# Nanobody substitutions against a Pseudomonas fluorescens DUF1311 protein

A helical methionine, with a tyrosine beside it and an arginine one turn away, marked the site on the target, a DUF1311 domain-containing protein from Pseudomonas fluorescens. All structures were computed, and every effect on binding was a judgment drawn from a model's rating of the interface, not a measurement.

Target sequence (possibly one domain of the protein): MHGRLYLSALLLAGPALASEPSRYSYDEAPTDGYMYAVRYQQAKLACESLPDDLEADYAKAMRLTKEASPKFERTYAKGLTANIRWRKPATSEDQQQECEQSQHALRVTVNLARQWFPGGW

Starting nanobody: QVQLVESGGGLVQPGGSLRLSCVDSRSIVGSSELNWYRQAPGKERELVAALTPSGSTYYADSVKGRFTISRDNAKNTVYLQMRDLKPEDTAVYYCNLLDYDGLRWSPWGQGTQVTVSS

Co-folded model of the target and the binder:
């Protein structure tokens, strides 16, 4: 029977030694959000619309990561205001490829966040 | 449109090492997010390593401590140094980049095959 005392003991074990759901697959959750904000902006520019589930999942991943790191939150905000000079691709085929790669990058990030924060999904 | 060419793959025994290269024709490696992905047969392409312009790195848990992503801006080249290779590292490895100026992804290349078996 696992009681409240087990939760206290698990906290003492720390993230590095525990087999808790908080283990991470790419180091630990990131503390620099600039890249993640730029990826999001690029995806919005490359796609006419993102699938609703992907947009919601990415927003959740960003929320969890901001809650874990004030530095991530500040740098993410900076990334959203970056001076980006996006150029629309010349053909619809090229634009589709950009959109597909952008969505893939967001899905990779969502999958990482599920591993960083398993209790939050 | 930037073109990336992967090379350096091959057949290697477990525990061996390889260094993959990814050459960029337009000299934008230093201002770009750089990524290595891999795809094993029947599986989705997965991120293996990433390097930001600021020097931050990310690695898949399965390769952390064994793989190192790096760049040489003078040679317009991205590297993936792989050590202590395991059969589960068998895959086609792809690089790509996201150029923060213009905000364009590189097209996927043909990749380079890594096979780890005795």

Residues are numbered sequentially along each chain, not by an antibody scheme. Initially, the binder's CDR1 and CDR2 met that methionine, Met35, while CDR3 reached the helices carrying the target's Gln42 and Gln101 and the loop around its Arg85. Each trial modified the best design so far, called the reference.

## Trial 1: E33N + Y59T + D101T

The predicted effect was strongly negative, and the complex could not be modelled reliably. The binder's Glu33 (CDR1) and Asp101 (CDR3) had formed salt bridges with the target's Arg39 and Arg85, which neutral replacements cannot do. Tyr59 (CDR2) had bonded to the target's Tyr26 through its backbone, so its side chain's role was less clear.

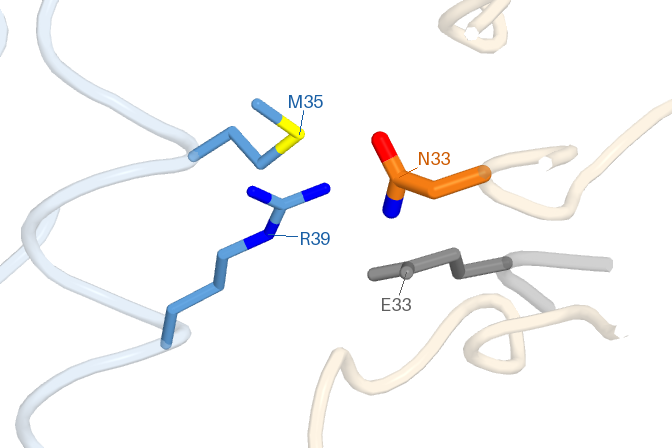
E33N near target Met35 and Arg39, with the old side chain gray, the new one orange and target residues blue. These views use one predicted model apiece and draw its polar contacts as dashes; the text counts only contacts that most of the models share.

## Trial 2: E33Q + S56K + P107Q

These substitutions were expected to reduce affinity, and left the binding position uncertain. Glutamine kept Glu33's length but lacked the charge that paired with the target's Arg39, a plausible cost. The binder's Ser56 (CDR2) had only grazed the target's Asp32, and Pro107 (CDR3) had made no lasting contact.

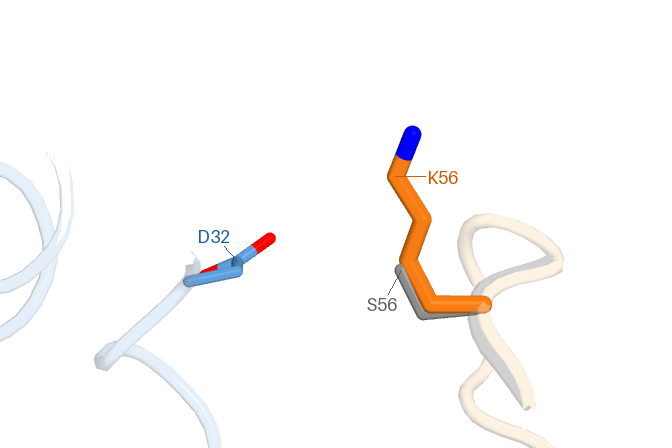
S56K near target Asp32, with the variant overlaid on the earlier pose.

## Trial 3: L98M + L103S + S106N

This CDR3 variant had a negative predicted effect and no dependable pose. The binder's Leu98 and Leu103 had both rested against the target's Gln42, with Leu103 also covering Ile84 and Trp86. A small, polar serine would probably leave that hydrophobic patch uncovered. Ser106 had bonded to the target's Gln101 through backbone, which asparagine could in principle preserve.

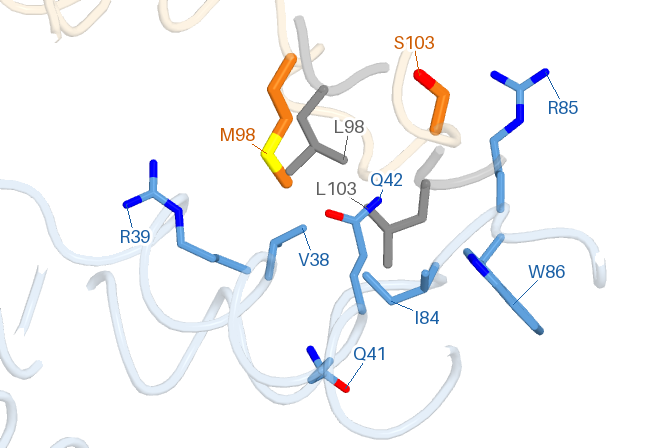
L103S and L98M near target Gln42, Ile84 and Trp86.

## Trial 4: Y59F + R104P + P107T

Affinity was expected to fall sharply, and no trustworthy pose emerged. The binder's Arg104 (CDR3) had lain against the target's Pro89 and paired with its Glu98. Proline removed the charge and may have distorted the loop. Y59F deleted only a hydroxyl, while P107T loosened a position without steady target contact.

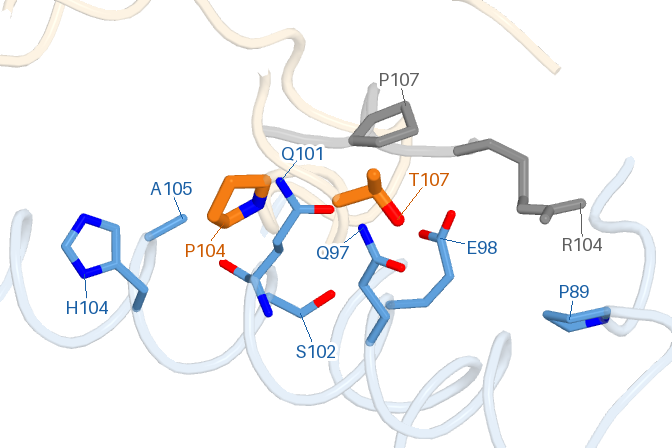
R104P and P107T near target Pro89, Glu98 and Gln101, overlaid on the earlier pose.

## Trial 5: Y58I + Y100E

The pair was expected to reduce affinity greatly. The binder's Tyr58 (CDR2) had touched the target's Met35 and Tyr36, and Tyr100 (CDR3) its Tyr34 and Val38. Placing a charge against that largely nonpolar second patch was probably unfavorable, though the pose was too uncertain to show it.

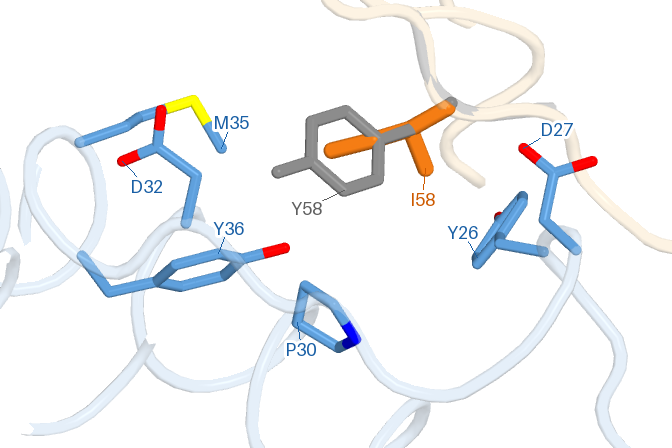
Y58I near target Met35 and Tyr36, overlaid on the earlier pose.

## Trial 6: Y100T + G102M + P107F

For these CDR3 changes the predicted effect was very negative, with the binder's placement unresolved. Threonine offered the target's Tyr34 and Val38 much less surface than tyrosine had. The binder's Gly102 had made a main-chain hydrogen bond with the target's Arg85, possibly in a conformation that a side chain would strain. Phenylalanine also added bulk at noncontacting position 107.

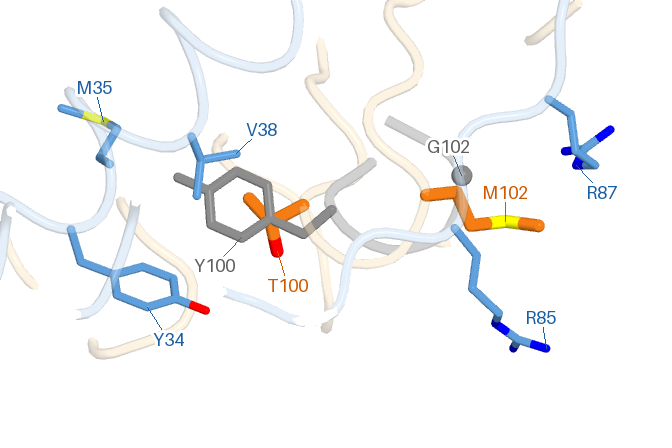
Y100T and G102M near target Tyr34, Val38 and Arg85, overlaid on the earlier pose.

## Trial 7: E33Q + G102D

A large loss of affinity was expected, and the model settled on no pose. The binder again lost the charge facing the target's Arg39. Aspartate at 102 might have attracted the target's Arg85, but it also sacrificed glycine's backbone freedom.

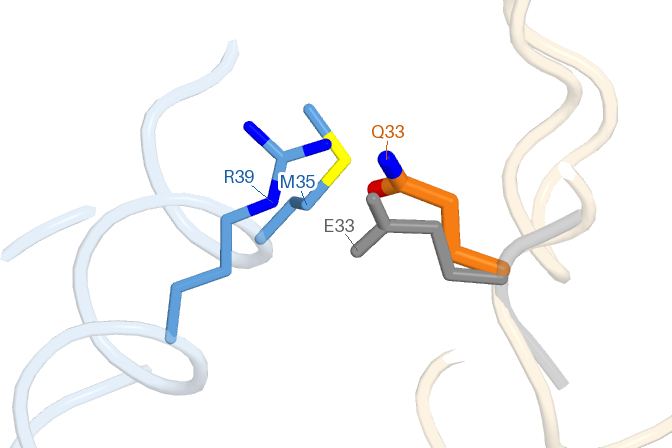
E33Q near target Met35 and Arg39, overlaid on the earlier pose.

## Trial 8: E33D + Y100L + G102N

The predicted effect was strongly negative, without a reliable complex to inspect. Aspartate kept the charge but shortened the reach toward the target's Arg39, and leucine kept hydrophobicity beside its Tyr34 without a ring. Since the binder's Gly102 changed too, neither conservative swap was tested cleanly.

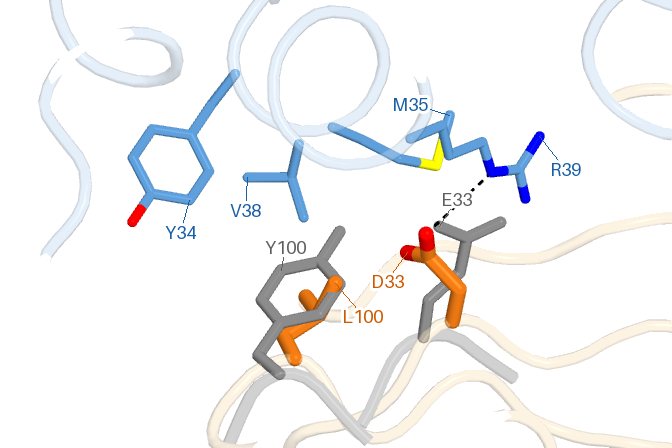
E33D and Y100L near target Tyr34, Met35, Val38 and Arg39.

## Trial 9: E33L + Y100F + W105F

This combination was expected to reduce affinity and gave an ambiguous pose. The binder's Trp105 (CDR3) had hydrogen-bonded to the target's Gln42 and Ser102 while leaning on Gln101 and Ala105. Phenylalanine is smaller and lacks the indole NH. E33L also removed the pairing with the target's Arg39, whereas Y100F preserved the ring.

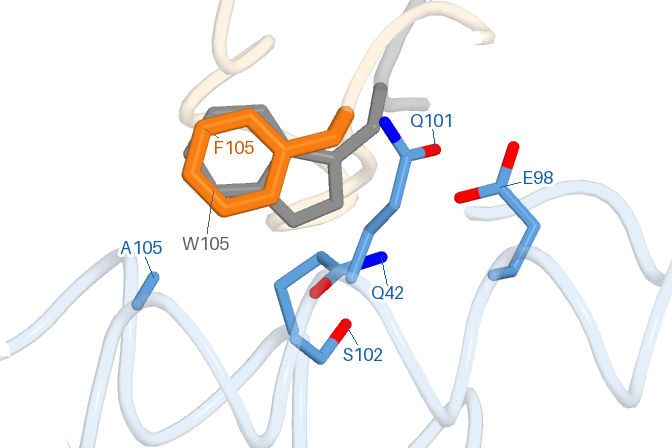
W105F near target Gln42, Gln101, Ser102 and Ala105, overlaid on the earlier pose.

## Trial 10: S54D + P107L

The predicted effect was markedly negative, and the binder could not be placed with confidence. Its Ser54 (CDR2) had brushed the target's Asp32, and Pro107 had no steady partner, so lost contacts explained little. Charge repulsion or a less rigid CDR3 were possible causes.

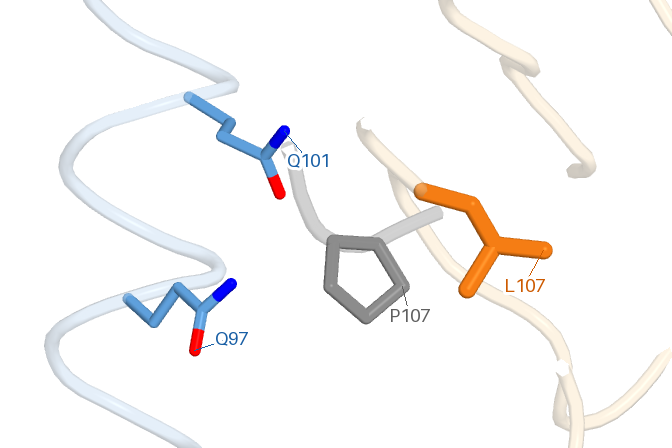
P107L near target Gln97 and Gln101, overlaid on the earlier pose.

## Trial 11: S54D + Y58H

This pair was expected to enhance affinity greatly, and it became the reference. The pose shifted. The binder's His58 kept tyrosine's contact with the target's Met35, left Tyr36 and hydrogen-bonded to Asp32. The binder's Asp54 settled against the target's Tyr34, despite a like charge nearby at Asp32.

In the framework, Tyr37 gained contact with the target's Val108, although CDR3's Arg104 lost its salt bridge to the target's Glu98. S54D had also appeared in trial 10, so it was evidently not harmful in every context, but neither substitution was tested alone.

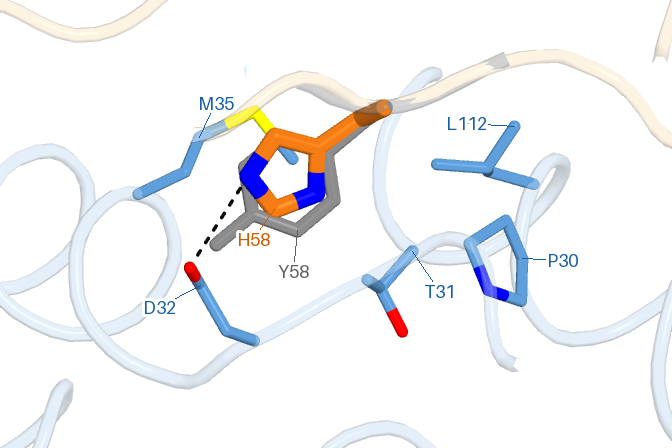
Y58H near target Asp32 and Met35, with the old binder overlaid on the new pose.

## Trial 12: L34A + H58E + D101L

The predicted effect was positive, and all three substitutions were carried forward. The binder's Glu58 traded the bond to the target's Asp32 for one to Thr31, touched Met35 and Leu112, and formed a salt bridge with Arg39. Glutamate seemed well suited to reaching across nonpolar surface to polar partners.

The binder's Leu101 gave up aspartate's salt bridge, by then with the target's Arg87, and made a backbone hydrogen bond with Arg85. Position 34 (CDR1) had no steady contact before or after. Elsewhere, the binder's Asp54 paired with the target's Lys78.

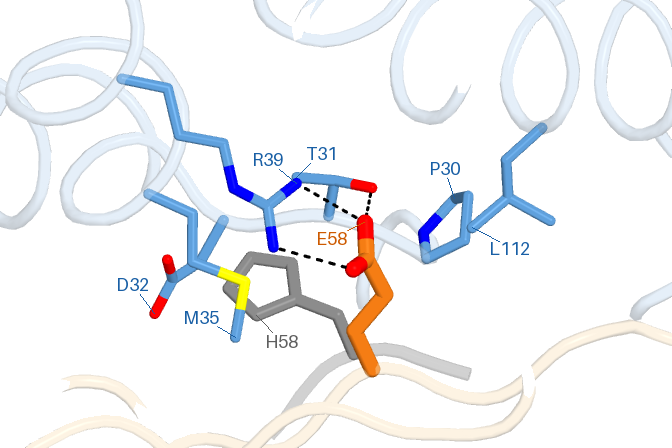
H58E near target Thr31, Met35, Arg39 and Leu112.

## Trial 13: S31R + L51I + S56T

These changes were expected to enhance affinity and entered the reference. The binder's Arg31 (CDR1) made no lasting contact, and Ile51 (CDR2), like leucine, only skimmed the target's Met35. Thr56 rested against the target's Asp32 where serine had hydrogen-bonded, and framework Leu47 reached the target's Leu112. These small differences did not clearly explain the gain.

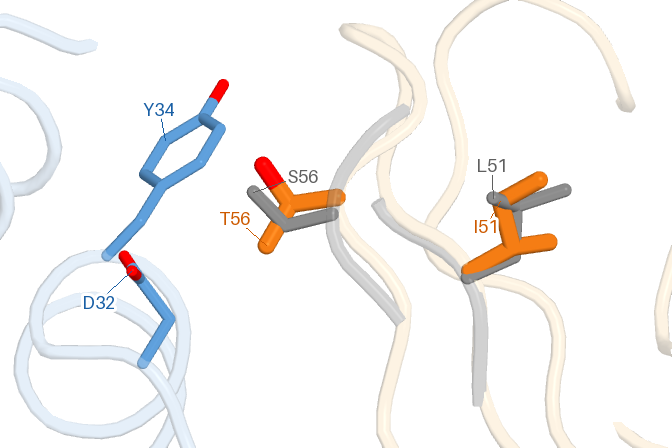
S56T and L51I near target Asp32 and Tyr34.

## Trial 14: I51N + E58D + Y59S

This CDR2 set was expected to reduce affinity substantially. The binder's Asp58 retained the links to the target's Thr31, Met35 and Arg39 but no longer reached Leu112, hinting that length mattered. Asn51 remained marginal at the interface, though a polar residue there may have unsettled CDR2. Ser59 gained a backbone hydrogen bond with the target's Trp116, while Leu101 lost its bond to the target's Arg85.

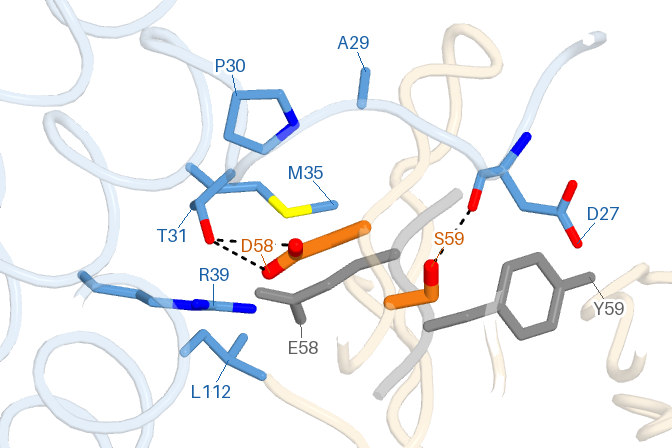
E58D and Y59S near target Thr31, Met35, Arg39 and Leu112.

## Trial 15: I51F + T52Q + G102V

Here the predicted effect was strongly negative. The binder's Thr52 (CDR2) had nestled against the target's Tyr34 and Met35, whereas the longer glutamine merely grazed Met35, and Phe51 had no steady contact. Val102, like glycine, was peripheral to the target's Arg85 and Trp86. The pose shifted and the binder's Asp54 lost the target's Lys78, suggesting that CDR2 no longer fitted.

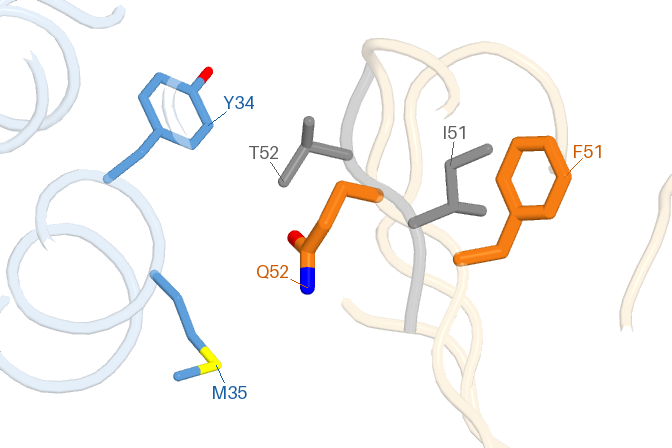
T52Q and I51F near target Tyr34 and Met35.

## Trial 16: N96Q + L98Y

Enlarging these CDR3 residues was expected to reduce affinity severely, and the pose became indeterminate. The binder's Leu98 had sat against the target's Gln42, with Asn96 just touching its Gln101. Crowding by the tyrosine ring was a plausible but unconfirmed cause.

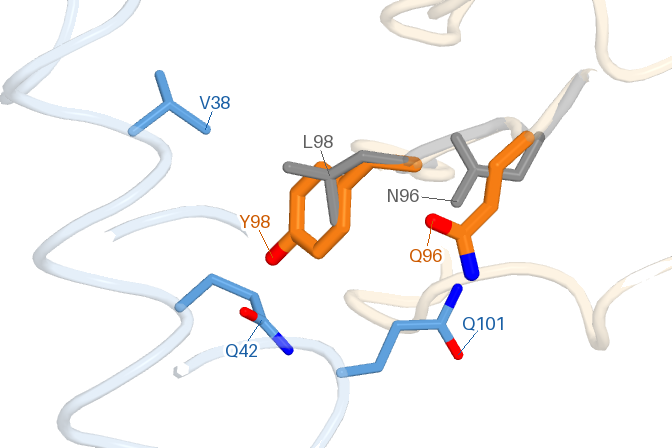
L98Y and N96Q near target Val38, Gln42 and Gln101, overlaid on the earlier pose.

## Trial 17: E58Y + L101D

Restoring these starting residues had a large negative predicted effect. The binder's Tyr58 hydrogen-bonded to the target's Asp32 and the backbone of Met35, but lacked glutamate's links to Thr31, Arg39 and Leu112. The binder's Asp101 formed salt bridges with the target's Arg85 and Arg87 in place of leucine's packing and backbone bond with Arg85. Those new charge pairs apparently did not offset the losses.

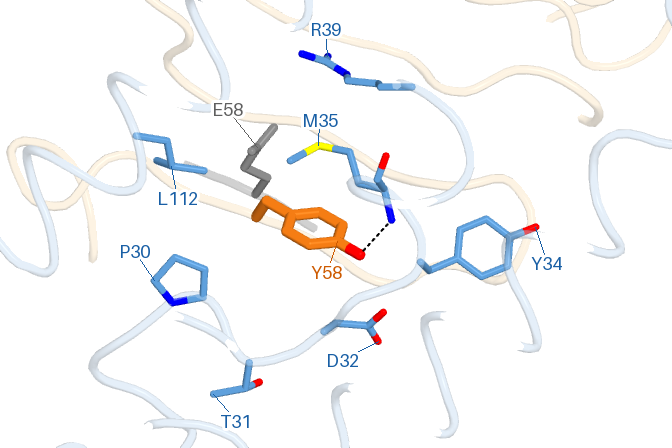
E58Y near target Asp32, Met35, Arg39 and Leu112.

## Trial 18: E58L + L103Y

Affinity was expected to drop considerably. The binder's Leu58 still touched the target's Met35 and Leu112 but could not bond to Thr31 or Arg39. Tyr103 kept leucine's contacts with the target's Gln42 and Ile84 and added hydrogen bonds to Gln41 and the Gly79 backbone. However, the pose shifted, separating framework Tyr37 and Leu47 from the target's Val108 and Leu112, which may have outweighed the additions.

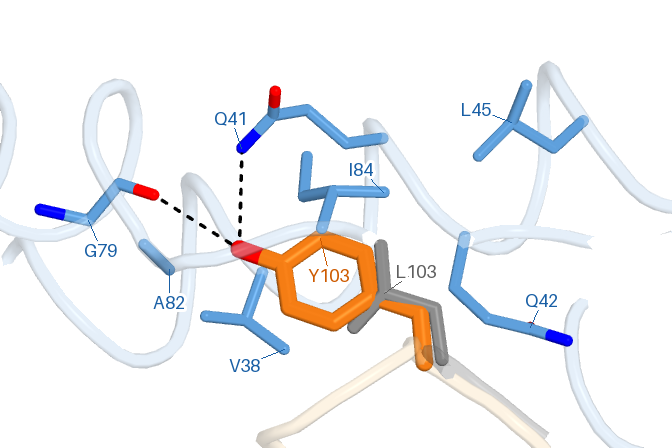
L103Y near target Gln41, Gln42, Gly79 and Ile84.

## The resulting design

The best design came from trial 13 and carried S31R + L34A + L51I + S54D + S56T + Y58E + D101L. Its interface was modelled with confidence, and its predicted affinity was far above that of the start.

Final sequence: QVQLVESGGGLVQPGGSLRLSCVDSRSIVGRSEANWYRQAPGKERELVAAITPDGTTEYADSVKGRFTISRDNAKNTVYLQMRDLKPEDTAVYYCNLLDYLGLRWSPWGQGTQVTVSS

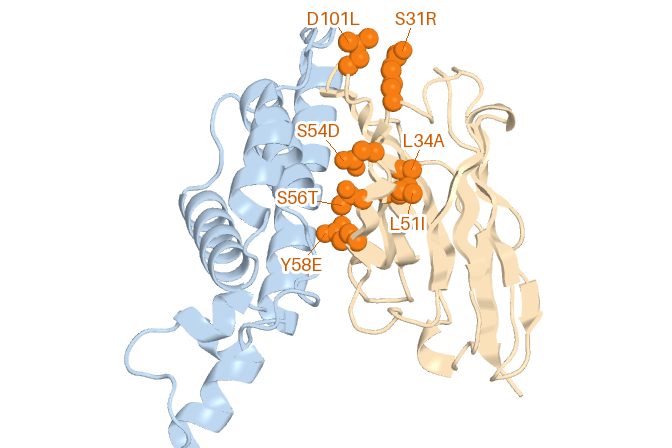
The final complex, with the target pale blue, the binder pale orange and side chains that differ from the start as orange spheres.

## What the predictions favor

Because substitutions always came in groups, these preferences are inferences.

Around the target's Met35, the predictions favored glutamates at binder positions 33 and 58, both paired with Arg39, with Glu58 also reaching Thr31 and Leu112. A compact Thr52, an aromatic Tyr100 and an acidic Asp54 surrounded the target's Tyr34, with Asp54 also facing Lys78.

In CDR3, they favored leucines at 98 and 103 against the target's Gln42, a Leu101 backbone bond to its Arg85, a positive Arg104 for its Glu98, and the large, hydrogen-bonding Trp105 between its Gln42 and Gln101. Framework Tyr37 and Leu47 supplied hydrophobic cover for the target's Val108 and Leu112.

The predictions argued against neutralizing or shortening the binder's Glu33 or Glu58, enlarging positions 52, 98 or 103, and replacing Gly102 or Pro107, which may shape CDR3. They also discouraged adding local bonds at the cost of the CDR2 and framework contacts.